# Substitutions in a minibinder against an Erwiniaceae head decoration protein

The binder covers a patch of the Erwiniaceae head decoration protein made up of the N-terminal segment, a helix with exposed hydrophobic side chains, and neighbouring helical, strand and loop residues, several of them charged. The binder itself is a 77-residue minibinder that reaches this surface with three helices and their connecting loops. All structures and outcomes here are model predictions, and none comes from an experiment.

Target sequence: MARFGRIFQSVDFRHAVVAYSGDGILQDRKLELSAPLTSDLVVGSVIDASGALIPDLSTPIAGVLVEPANAGDIFVVIASKEHTILKDQALVFSENANRDAIIAAMASDKYRFASWAEFALPTT

Starting binder: MDWDNLSEEEFEEAMDRLDEIYAKGKEMDWDDRLYLRYAAYKAGGFSASPRERFEFFRRNPEILRRLQEIYRRYLGR

Here is the predicted structure of the unmutated complex.
Amino acid sequence: MARFGRIFQSVDFRHAVVAYSGDGILQDRKLELSAPLTSDLVVGSVIDASGALIPDLSTPIAGVLVEPANAGDIFVVIASKEHTILKDQALVFSENANRDAIIAAMASDKYRFASWAEFALPTT
Amino acid sequence: MDWDNLSEEEFEEAMDRLDEIYAKGKEMDWDDRLYLRYAAYKAGGFSASPRERFEFFRRNPEILRRLQEIYRRYLGR
Repeated sequence: MARFGRIFQSVDFRHAVVAYSGDGILQDRKLELSAPLTSDLVVGSVIDASGALIPDLSTPIAGVLVEPANAGDIFVVIASKEHTILKDQALVFSENANRDAIIAAMASDKYRFASWAEFALPTT
Repeated sequence: MDWDNLSEEEFEEAMDRLDEIYAKGKEMDWDDRLYLRYAAYKAGGFSASPRERFEFFRRNPEILRRLQEIYRRYLGR
């Protein structure tokens, strides 16, 4: 009876990487990939235009996933920078990536993160 | 299905049918997909009980009307 489909579950998945967006969920973006995904991606994956996880500062970032994606998918759903505050601890990069350096670069490129002080000291 | 007098069971069934289309990704128009996610967010996502979700949509007929339009677009047979 109390079945919760993928539509309602998408709000919970999004919450794993989004600290705050309000109605900014309407601003989530479709990213068409240059080729079908070769592997599954989790929420928070930071990817290039082909869907590959970002390995270093030289690779342009296409976006941050706010929904999971499956191998074979030809588009993904990413956050709008202007409407979304992200959880930096939830981001997923290529293995051995320098997370702190990439996150600092993202912050300089208008990504917003709750990791500063806003998320570290919740009143409740 | 009578969307002016939708039972909770009928609503859950309609949402399950829409969810099947949503899961196929490419078959749903992007604006419709975004609206379903928005409607779920406004209804409280998983933090709301099934009953609370149903009552939210009953109290918000504009949102329910948009859900009906989306339902008819993909499932109106």

Each candidate is made from the baseline, the best design so far, and compared with it. Residues belong to the binder unless marked as the target's.

## Leu36 to Met and Arg53 to Trp

With Leu36 to Met and Arg53 to Trp, the candidate ranks far lower. In the starting design, Leu36 rests on target Ile7, and Arg53 on target Phe4 and Phe8. The model cannot place the variant reliably, so there are no new contacts to interpret, and neither substitution can be singled out.

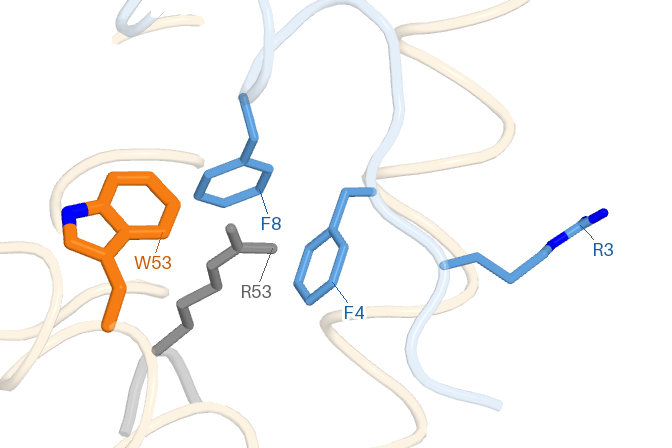
Arg53 to Trp, laid onto the earlier pose near target Arg3, Phe4 and Phe8, with the old side chain gray, the new one orange and target residues blue. Here and below, any dashes link polar atoms that lie close in one sampled model; the text follows the consensus of the predictions, so the two can differ.

## Lys42 to Ile and Phe46 to Leu

Lys42 to Ile with Phe46 to Leu weakens the modelled interaction. Leu46 keeps the ring's partners, target Phe4, Phe8, Gln9 and Asp12, while Ile42 gives up a glancing contact with target Asp23. Tyr41 also leaves target Gly22, and Pro50 leaves target Phe4, so the cost may be spread across the interface.

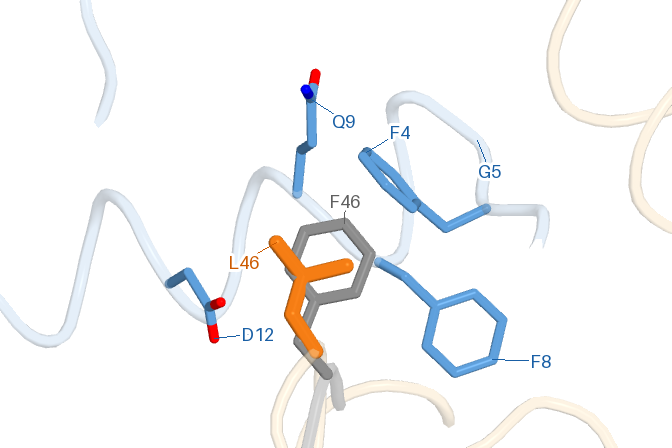
Phe46 to Leu beside target Phe4, Phe8, Gln9 and Asp12.

## Tyr22 to Phe and Ala23 to Asp

Together, Tyr22 to Phe and Ala23 to Asp are expected to enhance affinity, and this candidate becomes the baseline. Phe22 loses the hydrogen bond to target Glu67 but stays against target Arg6 and Ile7 and adds target Ser10. Asp23 lies against target Arg6 as alanine did, now with a complementary charge. Arg37 also gains packing against target Asp28. Either substitution could account for the gain.

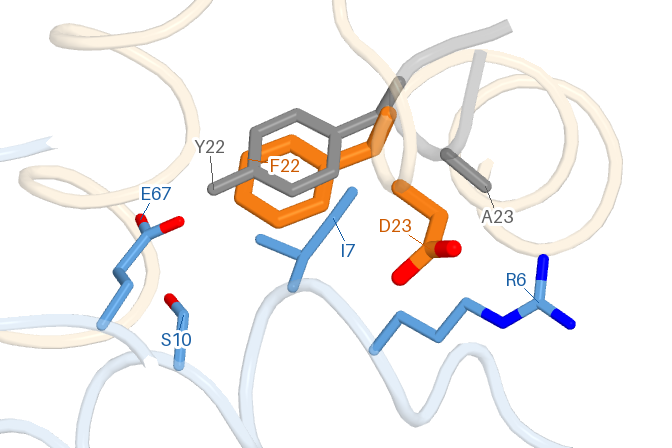
Tyr22 to Phe and Ala23 to Asp with target Arg6, Ile7, Ser10 and Glu67.

## Pro50 to Val

Pro50 to Val leaves the ranking about the same and is not kept. In this baseline the proline has no consistent partner, and valine only grazes target Ala2 and Arg3, which suggests a peripheral position.

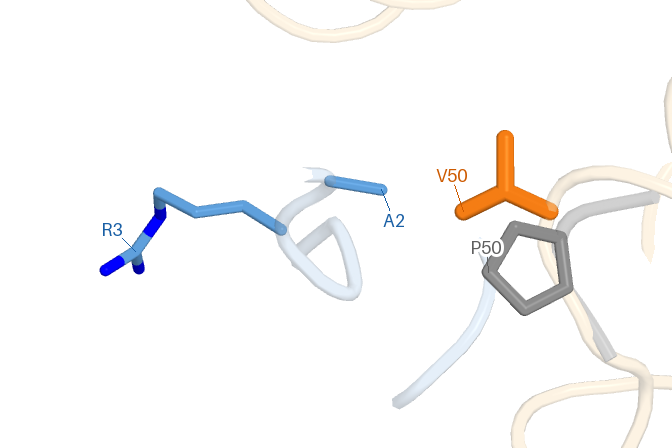
Pro50 to Val near target Ala2 and Arg3.

## Met15 to Asp

Met15 to Asp makes the design less likely to bind, by the model. Methionine in the first helix lies against target Phe4, whereas aspartate just brushes target Phe8, and Arg37 loses its packing against target Asp28. A short, charged side chain is probably a poor match for these aromatic rings.

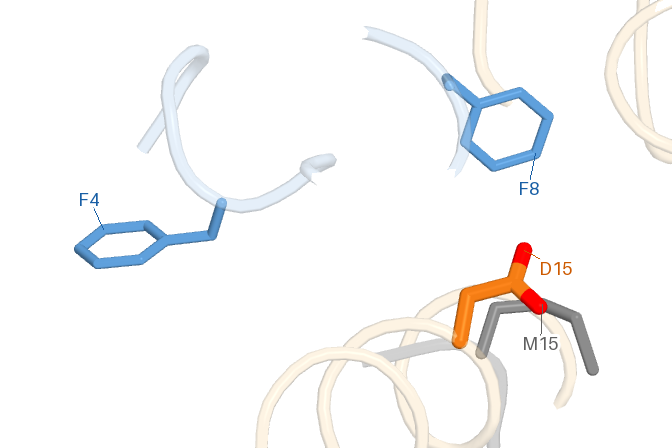
Met15 to Asp with target Phe4 and Phe8.

## Phe11 to Leu and Tyr41 to Thr

The modelled interaction gets much weaker with Phe11 to Leu and Tyr41 to Thr. Tyr41 spans target Val11, Gly22 and Ile25, but threonine scarcely reaches the valine and isoleucine. Ala40 also loses target Ile7, and new hydrogen bonds elsewhere do not compensate. Losing the tyrosine ring is the likelier cause, although position 11, with no stable target contact either way, could affect the binder's fold.

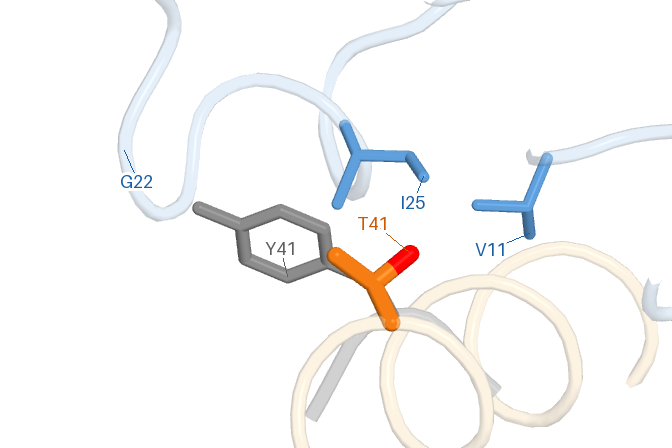
Tyr41 to Thr with target Val11, Gly22 and Ile25.

## Phe22 to Leu and Leu34 to Ala

Phe22 to Leu with Leu34 to Ala is expected to reduce affinity sharply. Leu22 keeps target Ile7 but loses target Arg6 and Ser10. Leu34 covers target Leu26 and Asp28, whereas alanine hardly meets the former. Asp19 also stops packing against target Ile7. Both smaller side chains cover less surface, so both may contribute.

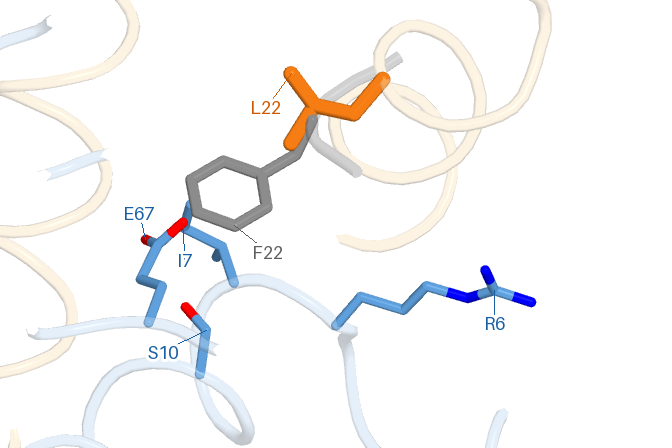
Phe22 to Leu with target Arg6, Ile7, Ser10 and Glu67.

## Arg53 to Lys

Arg53 to Lys ranks about level with the baseline, which stays. Both side chains lie against target Phe8, so the aliphatic stem they share may matter more than the particular charged tip.

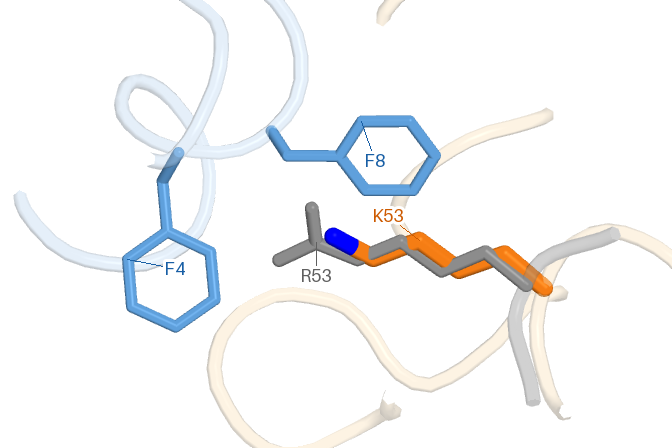
Arg53 to Lys beside target Phe4 and Phe8.

## Arg37 to Met

Arg37 to Met ranks lower. Arginine, on the second helix, forms salt bridges with target Asp28 and Glu67 despite sitting near target Arg14. Methionine fits against target Ser10, Val11 and Ile25 but makes neither bridge, and Tyr41 loses target Ile25. The paired charges appear to be worth more than relief from the nearby like charge.

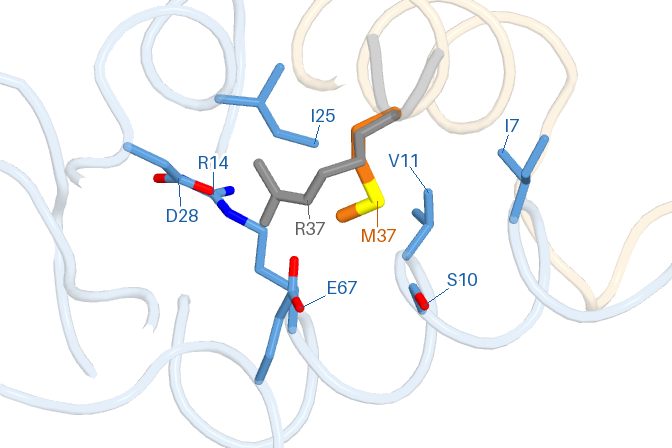
Arg37 to Met among target Ser10, Val11, Arg14, Ile25, Asp28 and Glu67.

## Phe46 to Lys

Phe46 to Lys has little effect on predicted affinity and is set aside. In the current baseline, this loop residue touches target Asp12 and makes a backbone hydrogen bond to it. Lysine keeps the contact without the bond, and its positive charge may offset that loss.

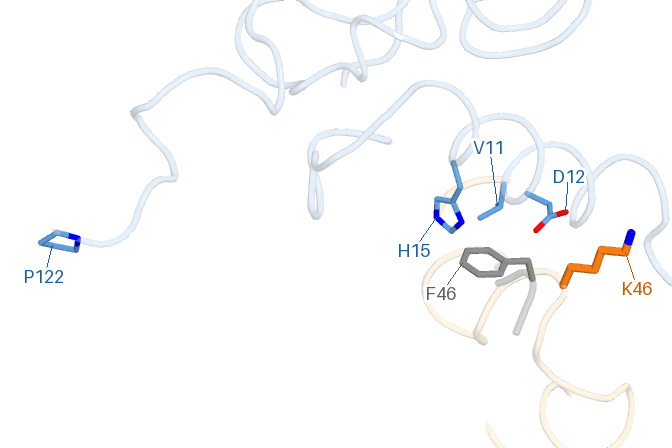
Phe46 to Lys near target Val11, Asp12, His15 and Pro122.

## Glu13 to Met and Leu18 to Glu

By the model, Glu13 to Met with Leu18 to Glu is far less likely to bind. Position 13 has no lasting target contact before or after. Leu18 skims target Ile7, while Glu18 lies against target Phe4. Next door, Asp19 loses its packing against target Arg6 and Ile7 and its hydrogen bond to the latter's backbone. The added charge may be unsettling the first helix's fit.

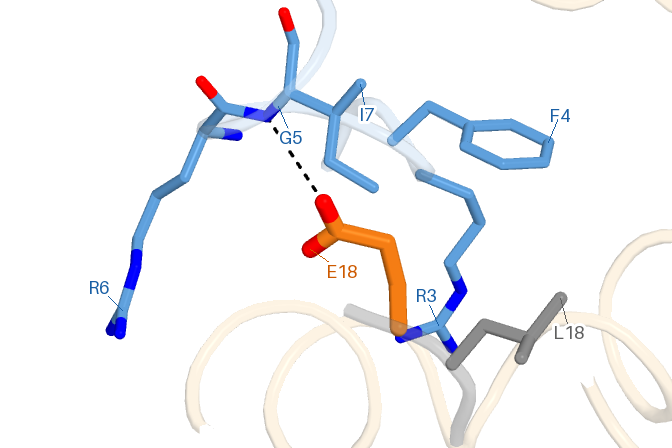
Leu18 to Glu, with the old binder laid onto the new pose, beside target Arg3 through Ile7.

## Phe46 to Trp

With Phe46 to Trp the modelled interaction is essentially unchanged, and the baseline stands. Tryptophan keeps both the contact and the backbone hydrogen bond with target Asp12, but its larger ring finds no further partner.

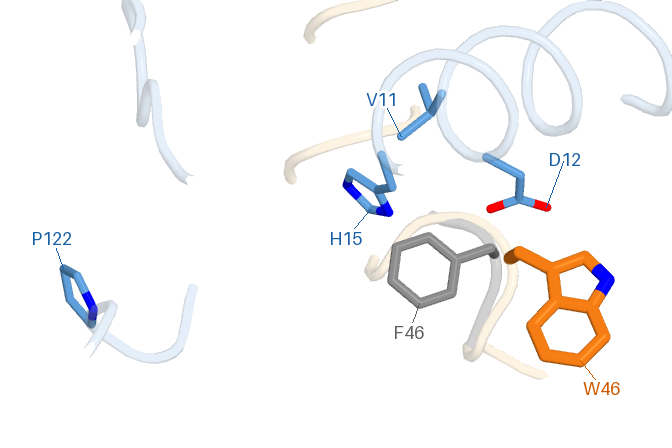
Phe46 to Trp near target Val11, Asp12, His15 and Pro122.

## Leu18 to Glu and Leu36 to Trp

Combining Leu18 to Glu with Leu36 to Trp ranks far lower. Trp36 stays on target Ile7, and Glu18 makes only faint contacts with target Gly5, Ile7 and Phe8. Asp19 again loses its packing and hydrogen bond with target Ile7. That recurring loss points toward Glu18, although it is never tested alone.

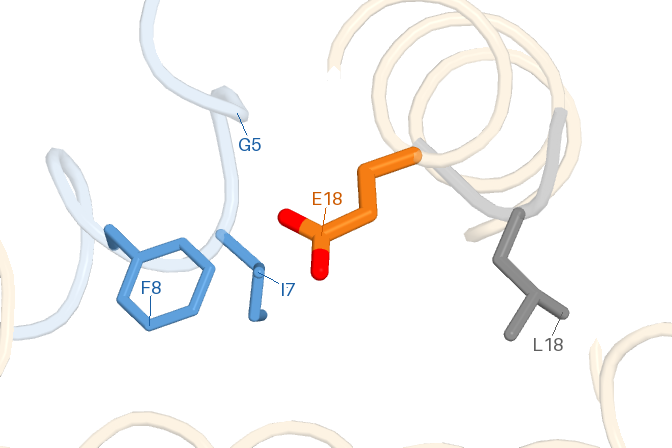
Leu18 to Glu with target Gly5, Ile7 and Phe8.

## Met15 to Ile

Met15 to Ile is about neutral for expected affinity, so methionine stays. Isoleucine trades target Phe4 for target Phe8. Taken with the aspartate result, this suggests that the position needs a hydrophobic side chain against one of the rings.

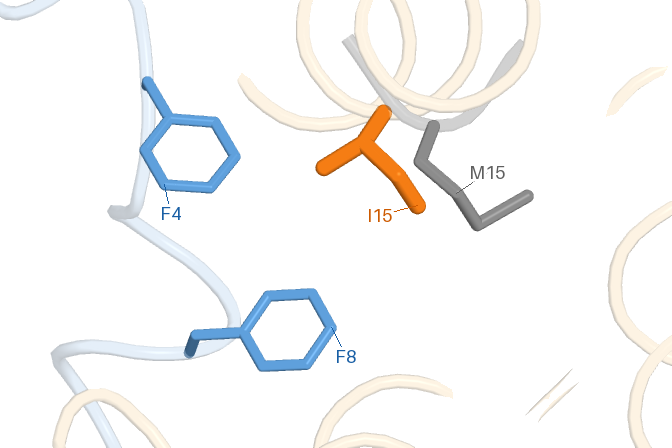
Met15 to Ile with target Phe4 and Phe8.

## Phe46 to Gly

Phe46 to Gly strengthens the modelled interaction and is carried forward. Glycine gives up packing against target Asp12 but keeps the backbone hydrogen bond. The contacts alone do not explain the gain. Glycine may let the loop adopt a conformation less accessible to the larger residues tried here.

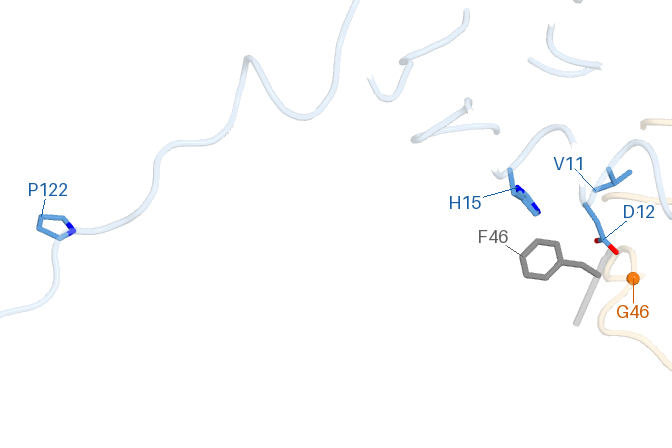
Phe46 to Gly near target Val11, Asp12, His15 and Pro122.

## Leu34 to Trp and Ala40 to Tyr

Leu34 to Trp with Ala40 to Tyr is expected to reduce affinity greatly. Trp34 keeps target Leu26 but loses target Asp28. Tyr40 retains target Ile7 and Phe8, adding target Val11 and a hydrogen bond to target Asp12. However, Arg37 shifts toward target Ser10, both Arg37 and Tyr38 lose target Ile25, and Tyr41 loses target Gly22. The extra bulk plausibly displaces the second helix.

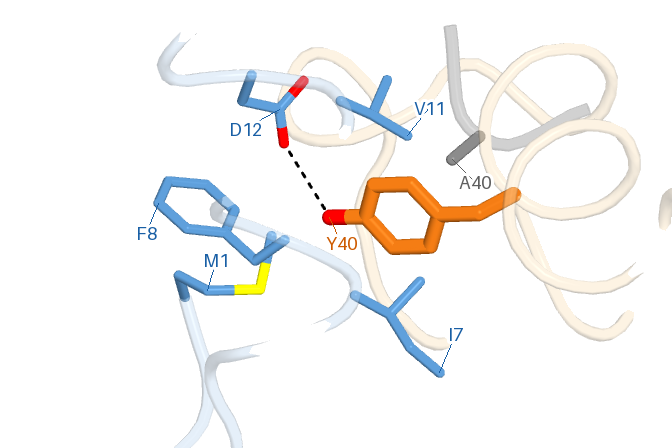
Ala40 to Tyr with target Ile7, Phe8, Val11 and Asp12.

## The final design

The best design carries Tyr22 to Phe, Ala23 to Asp and Phe46 to Gly. It ranks far higher than the start, and its interface is predicted with confidence.

Final binder: MDWDNLSEEEFEEAMDRLDEIFDKGKEMDWDDRLYLRYAAYKAGGGSASPRERFEFFRRNPEILRRLQEIYRRYLGR

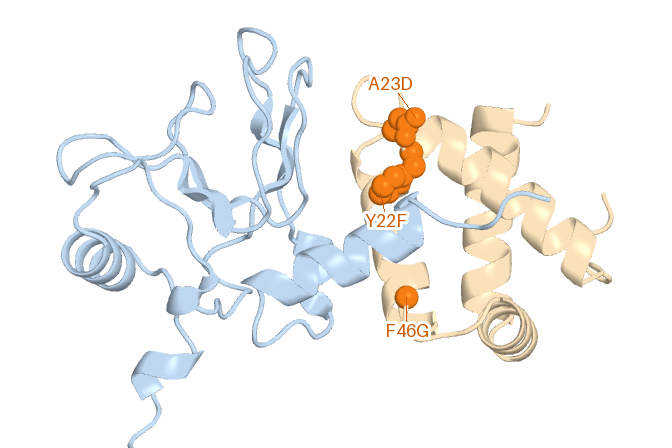
The final complex, with the target pale blue, the binder pale orange and side chains that differ from the start as orange spheres.

## What this target wants from a binder

The predictions favor nonpolar cover over target Phe4, Ile7 and Phe8, supplied by a hydrophobic residue at 15, an aromatic ring at 22, and Leu36, Ala40, Phe57 and the stem of arginine or lysine at 53. Leu34, Tyr38 and Tyr41 extend that cover across target Ile25 and Leu26, while Trp30, never varied, lies on the target's strands.

Around this core, they favor matched polar groups. Asp16 and Asp19 hydrogen-bond to the target's N-terminal backbone, Asp23 forms a salt bridge with target Arg6, and Arg37 pairs with target Asp28 and Glu67. At 46, glycine does best, reaching target Asp12 through its backbone.

The predictions argue against an acid at 15 and against removing the charge at 37. Paired substitutions also caution, less directly, against an acid at 18, smaller side chains at 22, 34 and 41, and bulky aromatics at 34, 36, 40 and 53.